# Nanobody substitutions against a bacterial ABM domain-containing protein

The target was a bacterial ABM domain-containing protein: MFLVIWKFEINEKLQKEFEELYGQNGKWVKLFKNDNSYIKTELIKDISQPNIYVTIDHWKSKSIYEKFLKESKVQFEIIDQEGEGLTKSEIKIGWFETLENI

Starting nanobody, numbered sequentially along the chain: QVQLVESGGGLVQAGGSLRLSCAASGRTSRIEAMGWFRQAPGKEREFVAAINWDGGSTYYADSVKGRFTISRDNAKNTVYLQMNSLKPEDTAVYYCAAGYGDTGLADEDYYDYWGQGTQVTVSS

Predicted complex (target, then binder):
Amino acid sequence: MFLVIWKFEINEKLQKEFEELYGQNGKWVKLFKNDNSYIKTELIKDISQPNIYVTIDHWKSKSIYEKFLKESKVQFEIIDQEGEGLTKSEIKIGWFETLENI
Amino acid sequence: QVQLVESGGGLVQAGGSLRLSCAASGRTSRIEAMGWFRQAPGKEREFVAAINWDGGSTYYADSVKGRFTISRDNAKNTVYLQMNSLKPEDTAVYYCAAGYGDTGLADEDYYDYWGQGTQVTVSS
């Protein structure tokens, strides 16, 4: 399993807009679901820092995720631009693979 | 969404050195890799060097290994190509590229943004 993890500091006035865009019914998840190799997204909030969020995107593999980036570039960039004003910072935590394979 | 601007090209004698810079601006947070390609007159564009953005892993074409060094300054969103022991064969337009993925860094088709290029001319 392949994981993409991001950390966001949001504009506090735009919390609802951020949660809508990045949440389960938002445009990011809707775009990802078009690919059968997408698994899920977890949107989590830092308990101690209420303007700090993390997303964890689950994909079957890194190669499939990179293929998605190429094939969906236009739609990806439209959604990315829509979210630009909602955040003060966007930091890649990283790309990860689970160690449990069968 | 991302703009790449190269600088540092010029005319140099064989055995000399040049340092190329590529500054990225715009929405750079999703860039996973940056690289350098070159195109000599009448030839196809070829891979030179690439660097993974967060881990700093580097990749070189065999023709430049030991002579060229790619590096980055994340605070400036800038990638450098230090070119030493230059040969007339290194004469080309050098292009900076940036990509959302980091697989296939030697393949130009995996890069999403390109600079305008900077001329490097190595005289004999």

All structures and outcomes here were computed, with designs judged at the predicted interface, and none was measured.

## Step 1: D112F

D112F performed about the same as the starting design in silico and was not kept. In CDR3, the aspartate had formed a salt bridge with target K70 and a backbone hydrogen bond with K73. Phenylalanine instead lay against target L69, K73, F76 and E77, while binder D107 picked up a salt bridge to K70 and binder Y100 lost its packing against E77. The gains and losses may have cancelled out.

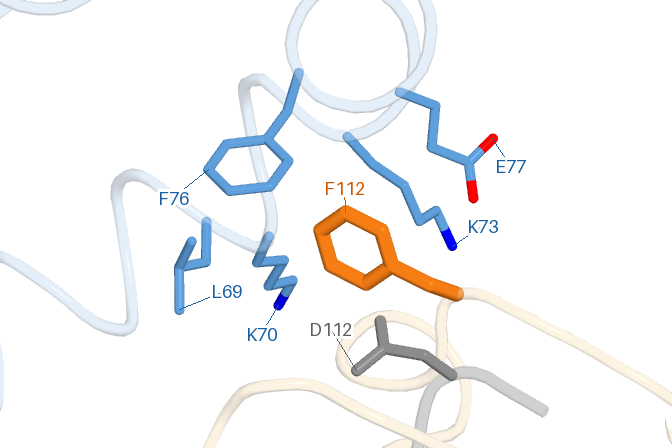
D112F beside target L69, K70, K73, F76 and E77, with the old side chain in gray, the new one in orange and target residues in blue. Here and below, any dashes link polar atoms that lie close in one sampled model; the discussion ignores those that don't recur across predictions.

## Step 2: D54Q

With D54Q, the design outperformed the starting nanobody in silico and became the current lead. This CDR2 residue gave up its packing and salt bridge with target K92 and only grazed G94 and W95. Those contacts alone did not explain the gain, though a neutral amide may be cheaper than a carboxylate to shield from water beside this strand.

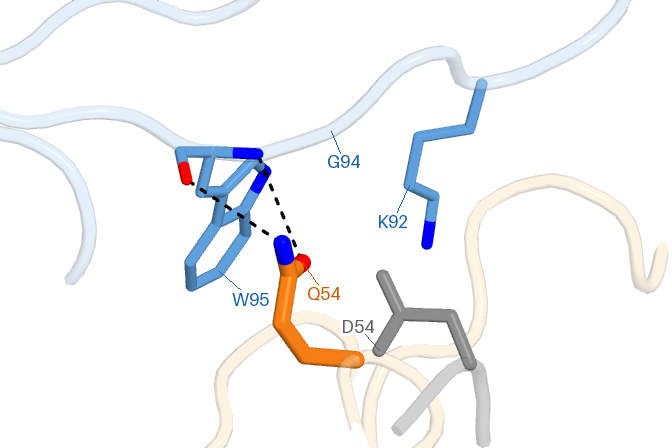
D54Q with target K92, G94 and W95.

## Step 3: I31Y

I31Y underperformed the current lead by a wide margin in silico and was discarded. The CDR1 isoleucine had made only glancing contact with target K92, yet tyrosine left the complex without a reliable predicted pose. The larger ring may have disturbed the shape of the loop.

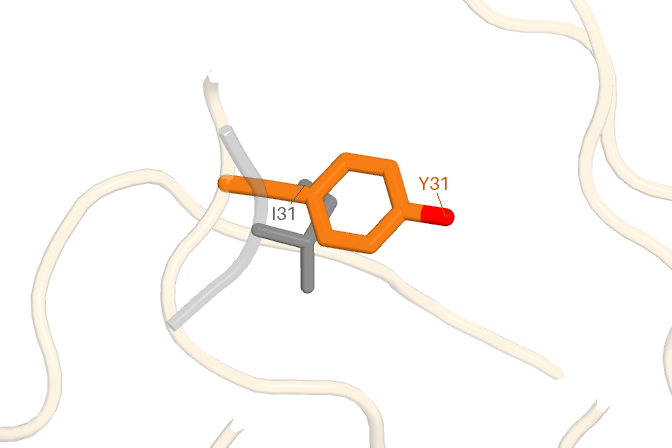
I31Y, with no target residue near enough to be drawn.

## Step 4: R30W

R30W outperformed the current lead in silico and was carried forward alongside D54Q. The CDR1 arginine had rested against target W6, W28 and F76 and formed a salt bridge with D80. Tryptophan kept those aromatic neighbours, reached L69 and hydrogen-bonded to D80, and a backbone hydrogen bond to K92 appeared. Binder S29 also gained a hydrogen bond to target E90.

The indole probably suited this site because its broad face could cover hydrophobic surface while its NH still offered the aspartate a partner.

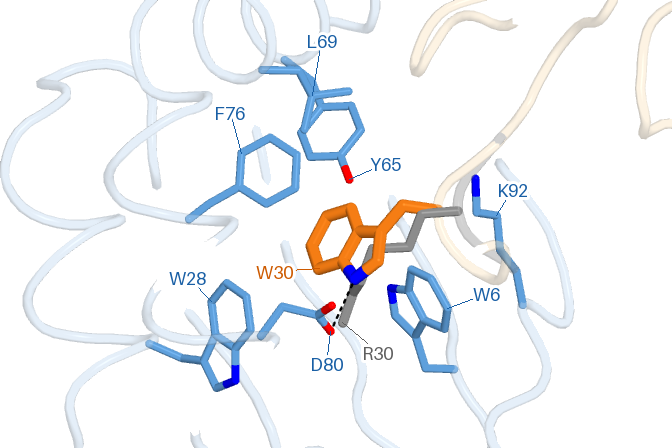
R30W among target W6, W28, Y65, L69, F76, D80 and K92.

## Step 5: Y100I

In silico, Y100I underperformed the current lead, so tyrosine stayed. The CDR3 ring had spanned target L69, K73, F76 and E77, with a hydrogen bond to E77. Isoleucine retained only L69 and F76, and binder W30 lost its backbone bond to K92. A short aliphatic side chain apparently served the hydrophobic part of this site but missed its polar edge.

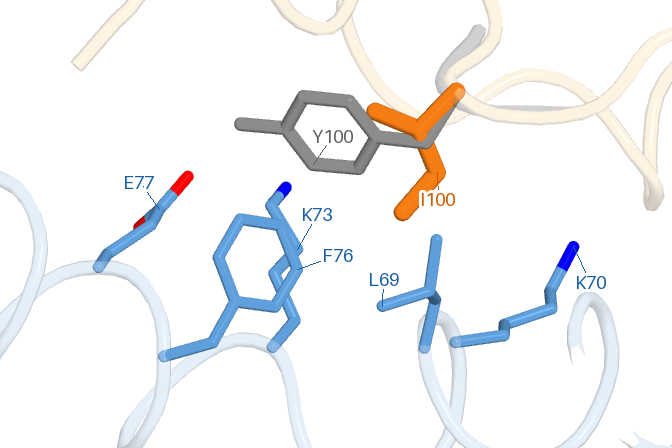
Y100I with target L69, K70, K73, F76 and E77.

## Step 6: Y100F

Y100F underperformed the current lead in silico and was dropped. Phenylalanine preserved the packing against target L69, K73 and F76 but no longer engaged E77. Since only the hydroxyl had been removed, that group probably mattered. Its loss may also have shifted the pose, as binder S29 and W30 lost their hydrogen bonds to target E90 and K92, respectively.

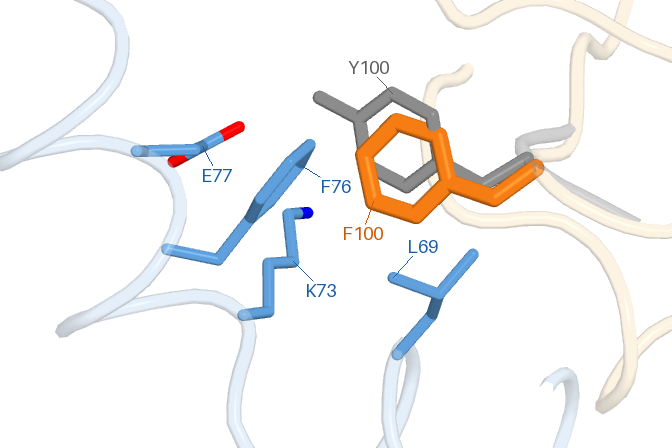
Y100F with target L69, K73, F76 and E77.

## Step 7: S29A

S29A came out roughly level with the current lead in silico, and serine was retained. Alanine still touched target W6 from CDR1 but could not hydrogen-bond to E90, while binder E32 regained packing against K92. The serine's hydrogen bond therefore seemed dispensable.

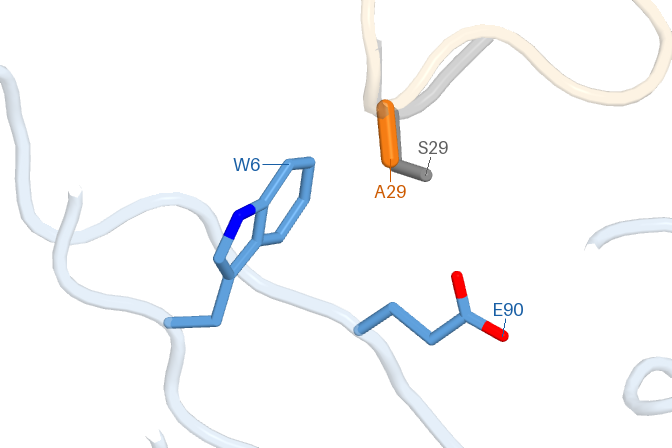
S29A next to target W6 and E90.

## Step 8: D102G

The D102G variant heavily underperformed the current lead in silico and was set aside. The CDR3 aspartate had formed a salt bridge with target K62, despite sitting near the like-charged E66. Glycine removed that repulsion and kept the backbone hydrogen bond to E66, but the salt bridge disappeared, as did the hydrogen bonds from binder T103 to E66. Lost charge pairing and a more flexible loop could both have contributed.

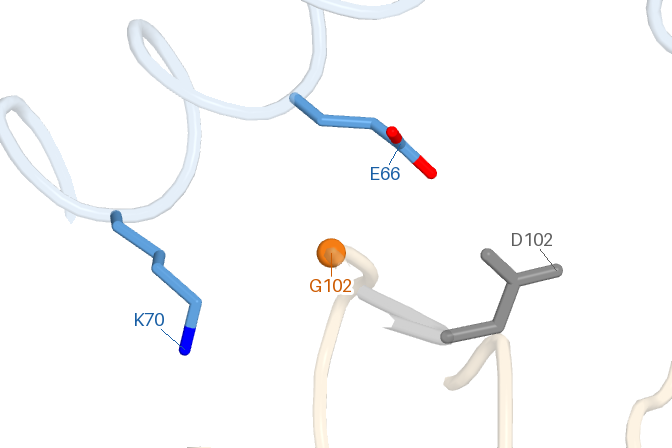
D102G near target E66 and K70, with the old binder laid onto the new pose.

## Step 9: Y100A

Y100A underperformed the current lead severely in silico and went no further. Cutting the side chain to a methyl removed the ring and hydroxyl that had engaged target L69, K73, F76 and E77, and no trustworthy pose emerged. Together with the milder losses from isoleucine and phenylalanine, this suggested that bulk anchored the loop and the hydroxyl added to its hold.

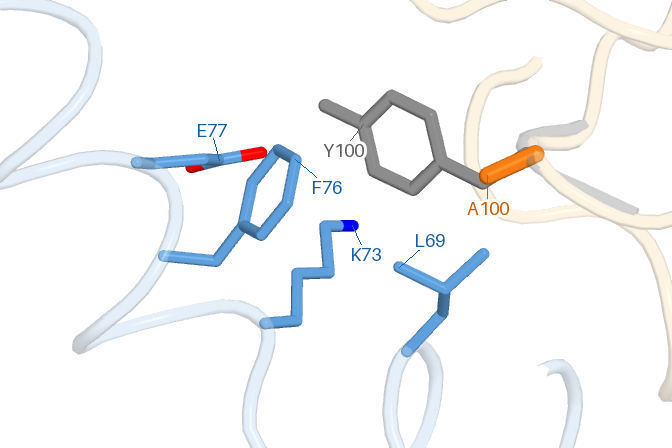
Y100A with target L69, K73, F76 and E77.

## Step 10: Y110N

Y110N left performance in silico essentially unchanged, and the current lead stood. This CDR3 tyrosine had hydrogen-bonded to target K70 through the backbone, whereas asparagine only brushed that lysine. Binder D112 lost its backbone bond to target K73, and binder Q54 gained a bond to the backbone of W95. The ring itself seemed to contribute little.

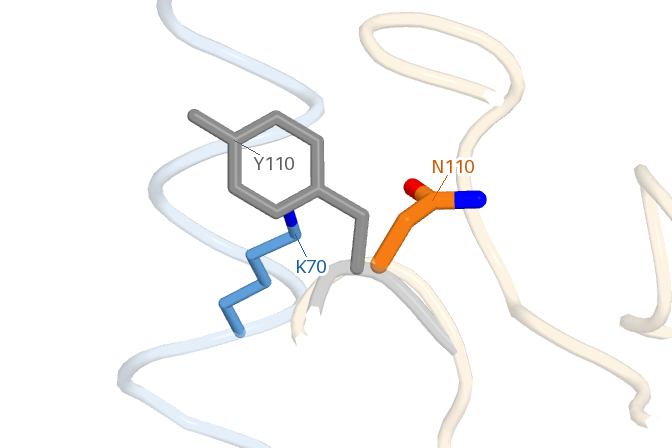
Y110N beside target K70.

## Step 11: S29D

S29D underperformed the current lead in silico and was not adopted. Aspartate kept the contact with target W6 but replaced the hydrogen bond to E90 with a close approach of negative charges. Because alanine had lost the same bond at no clear cost, repulsion was the likelier cause.

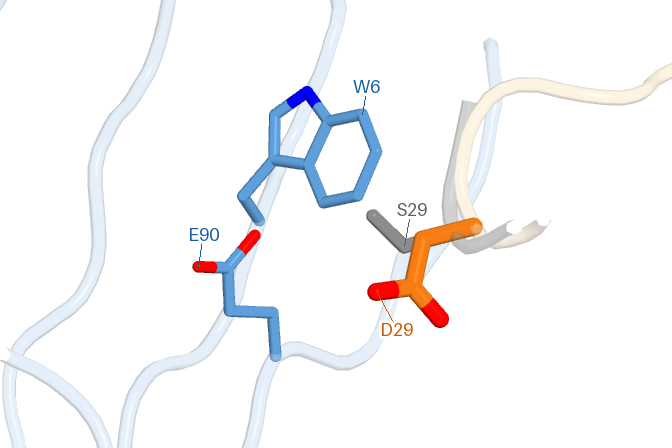
S29D next to target W6 and E90.

## Step 12: E32Q

The E32Q variant outperformed the current lead in silico, and the substitution joined R30W/D54Q. In CDR1, the salt bridge to target K92 became a hydrogen bond, and packing against W95 persisted. Binder Q54 gained a hydrogen bond to the W95 backbone and framework Q1 bonded to target Q81, while binder S29 let go of E90.

As at position 54, an amide did better than an acid that had paired with K92. It may have kept a useful polar contact at a lower desolvation cost, although the new bonds elsewhere could also have helped.

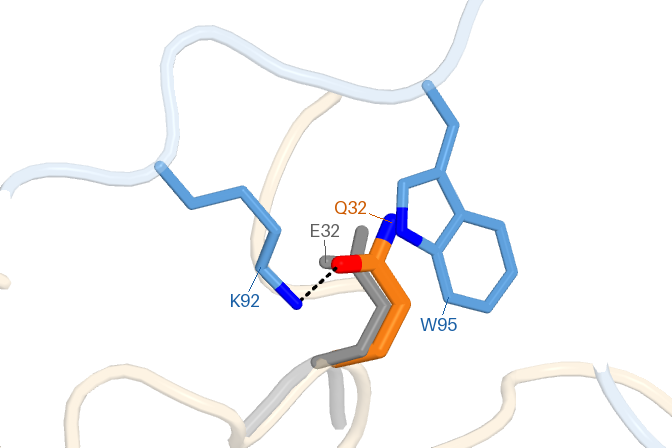
E32Q with target K92 and W95.

## Step 13: W30L

W30L underperformed the current lead by a large margin in silico, so tryptophan remained. Leucine held on to target W6 and F76 and the backbone bond to K92, but lost W28, L69 and the hydrogen bond to D80. Hydrophobicity alone seemed insufficient for a site this broad with an acid at its edge.

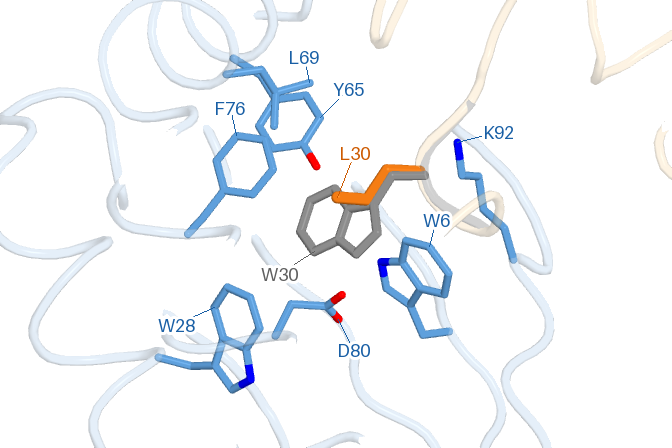
W30L among target W6, W28, Y65, L69, F76, D80 and K92.

## Step 14: T103S

T103S was about on par with the current lead in silico and was not carried forward. Serine preserved this CDR3 position's side-chain and backbone hydrogen bonds with target E66. The bond to K62 went, as did the one from binder Q54 to target W95. Neither those bonds nor the threonine methyl appeared essential.

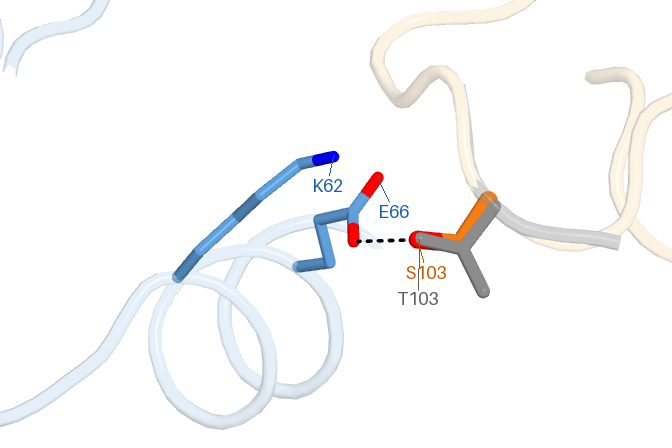
T103S with target K62 and E66.

## Step 15: W30R

Restoring arginine with W30R underperformed the current lead in silico, and the substitution was rejected. The salt bridge to target D80 returned, and the contacts with W6, W28, F76 and K92 survived, but L69 was no longer reached. Arginine's length and hydrogen-bond donors may explain why it lost less than leucine, while tryptophan apparently covered the site most fully.

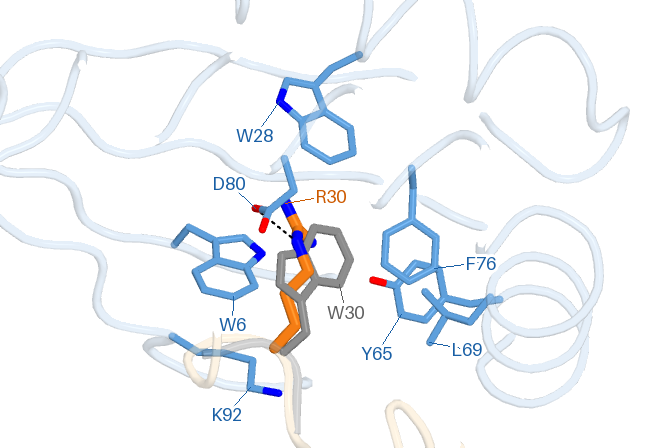
W30R among target W6, W28, Y65, L69, F76, D80 and K92.

## Step 16: Y111D

Y111D sharply underperformed the current lead in silico and was not kept. The CDR3 tyrosine had only skimmed target K70, and aspartate made no persistent target contact. Elsewhere, binder Y100 lost packing against E77, and binder Q1 and T103 lost hydrogen bonds to Q81 and K62, respectively. The direct contact was too light to explain this, so the ring may have been supporting the loop's conformation.

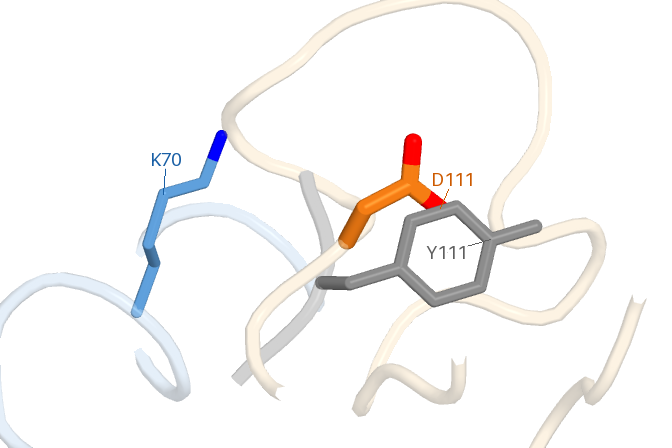
Y111D near target K70.

## The final design

The best design was R30W/E32Q/D54Q, which far outperformed the starting nanobody in silico and had a confidently predicted interface.

Final sequence: QVQLVESGGGLVQAGGSLRLSCAASGRTSWIQAMGWFRQAPGKEREFVAAINWQGGSTYYADSVKGRFTISRDNAKNTVYLQMNSLKPEDTAVYYCAAGYGDTGLADEDYYDYWGQGTQVTVSS

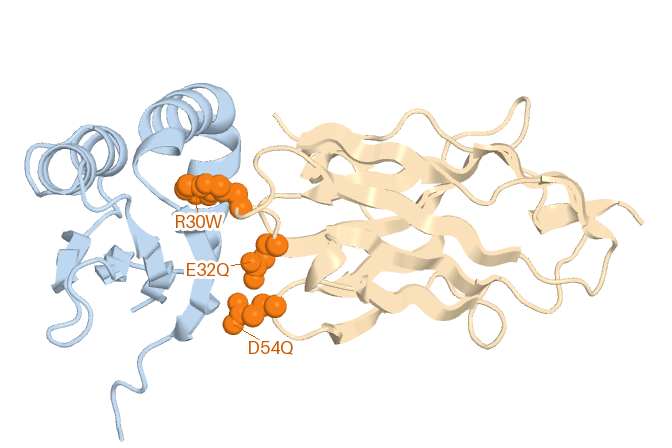
The final complex, with the target in pale blue, the binder in pale orange and the side chains that differ from the start as orange spheres.

## What this target wants from a binder

The predictions favored large aromatic side chains that could also donate a hydrogen bond at binder positions 30 and 100. Tryptophan at 30 covered target W6, W28, L69 and F76 while bonding to D80. Tyrosine at 100 lay across L69, K73 and F76 while bonding to E77.

Along the target's K92 to W95 strand, they favored neutral glutamine over the original acids at binder 32 and 54. Near target K62 and E66, they favored keeping binder D102, with either threonine or serine at 103. Binder R27 formed salt bridges with target D80 and E90 but was never varied, so its contribution remained untested.

Binder positions 29, 110 and 112 tolerated alanine, asparagine and phenylalanine, respectively. The predictions argued against shrinking the aromatics at 30 and 100, placing glycine at 102, or putting an acid at 29 beside target E90. They also favored leaving binder I31 and Y111 alone, since the substitutions tried there were very costly despite how little either residue touched the target.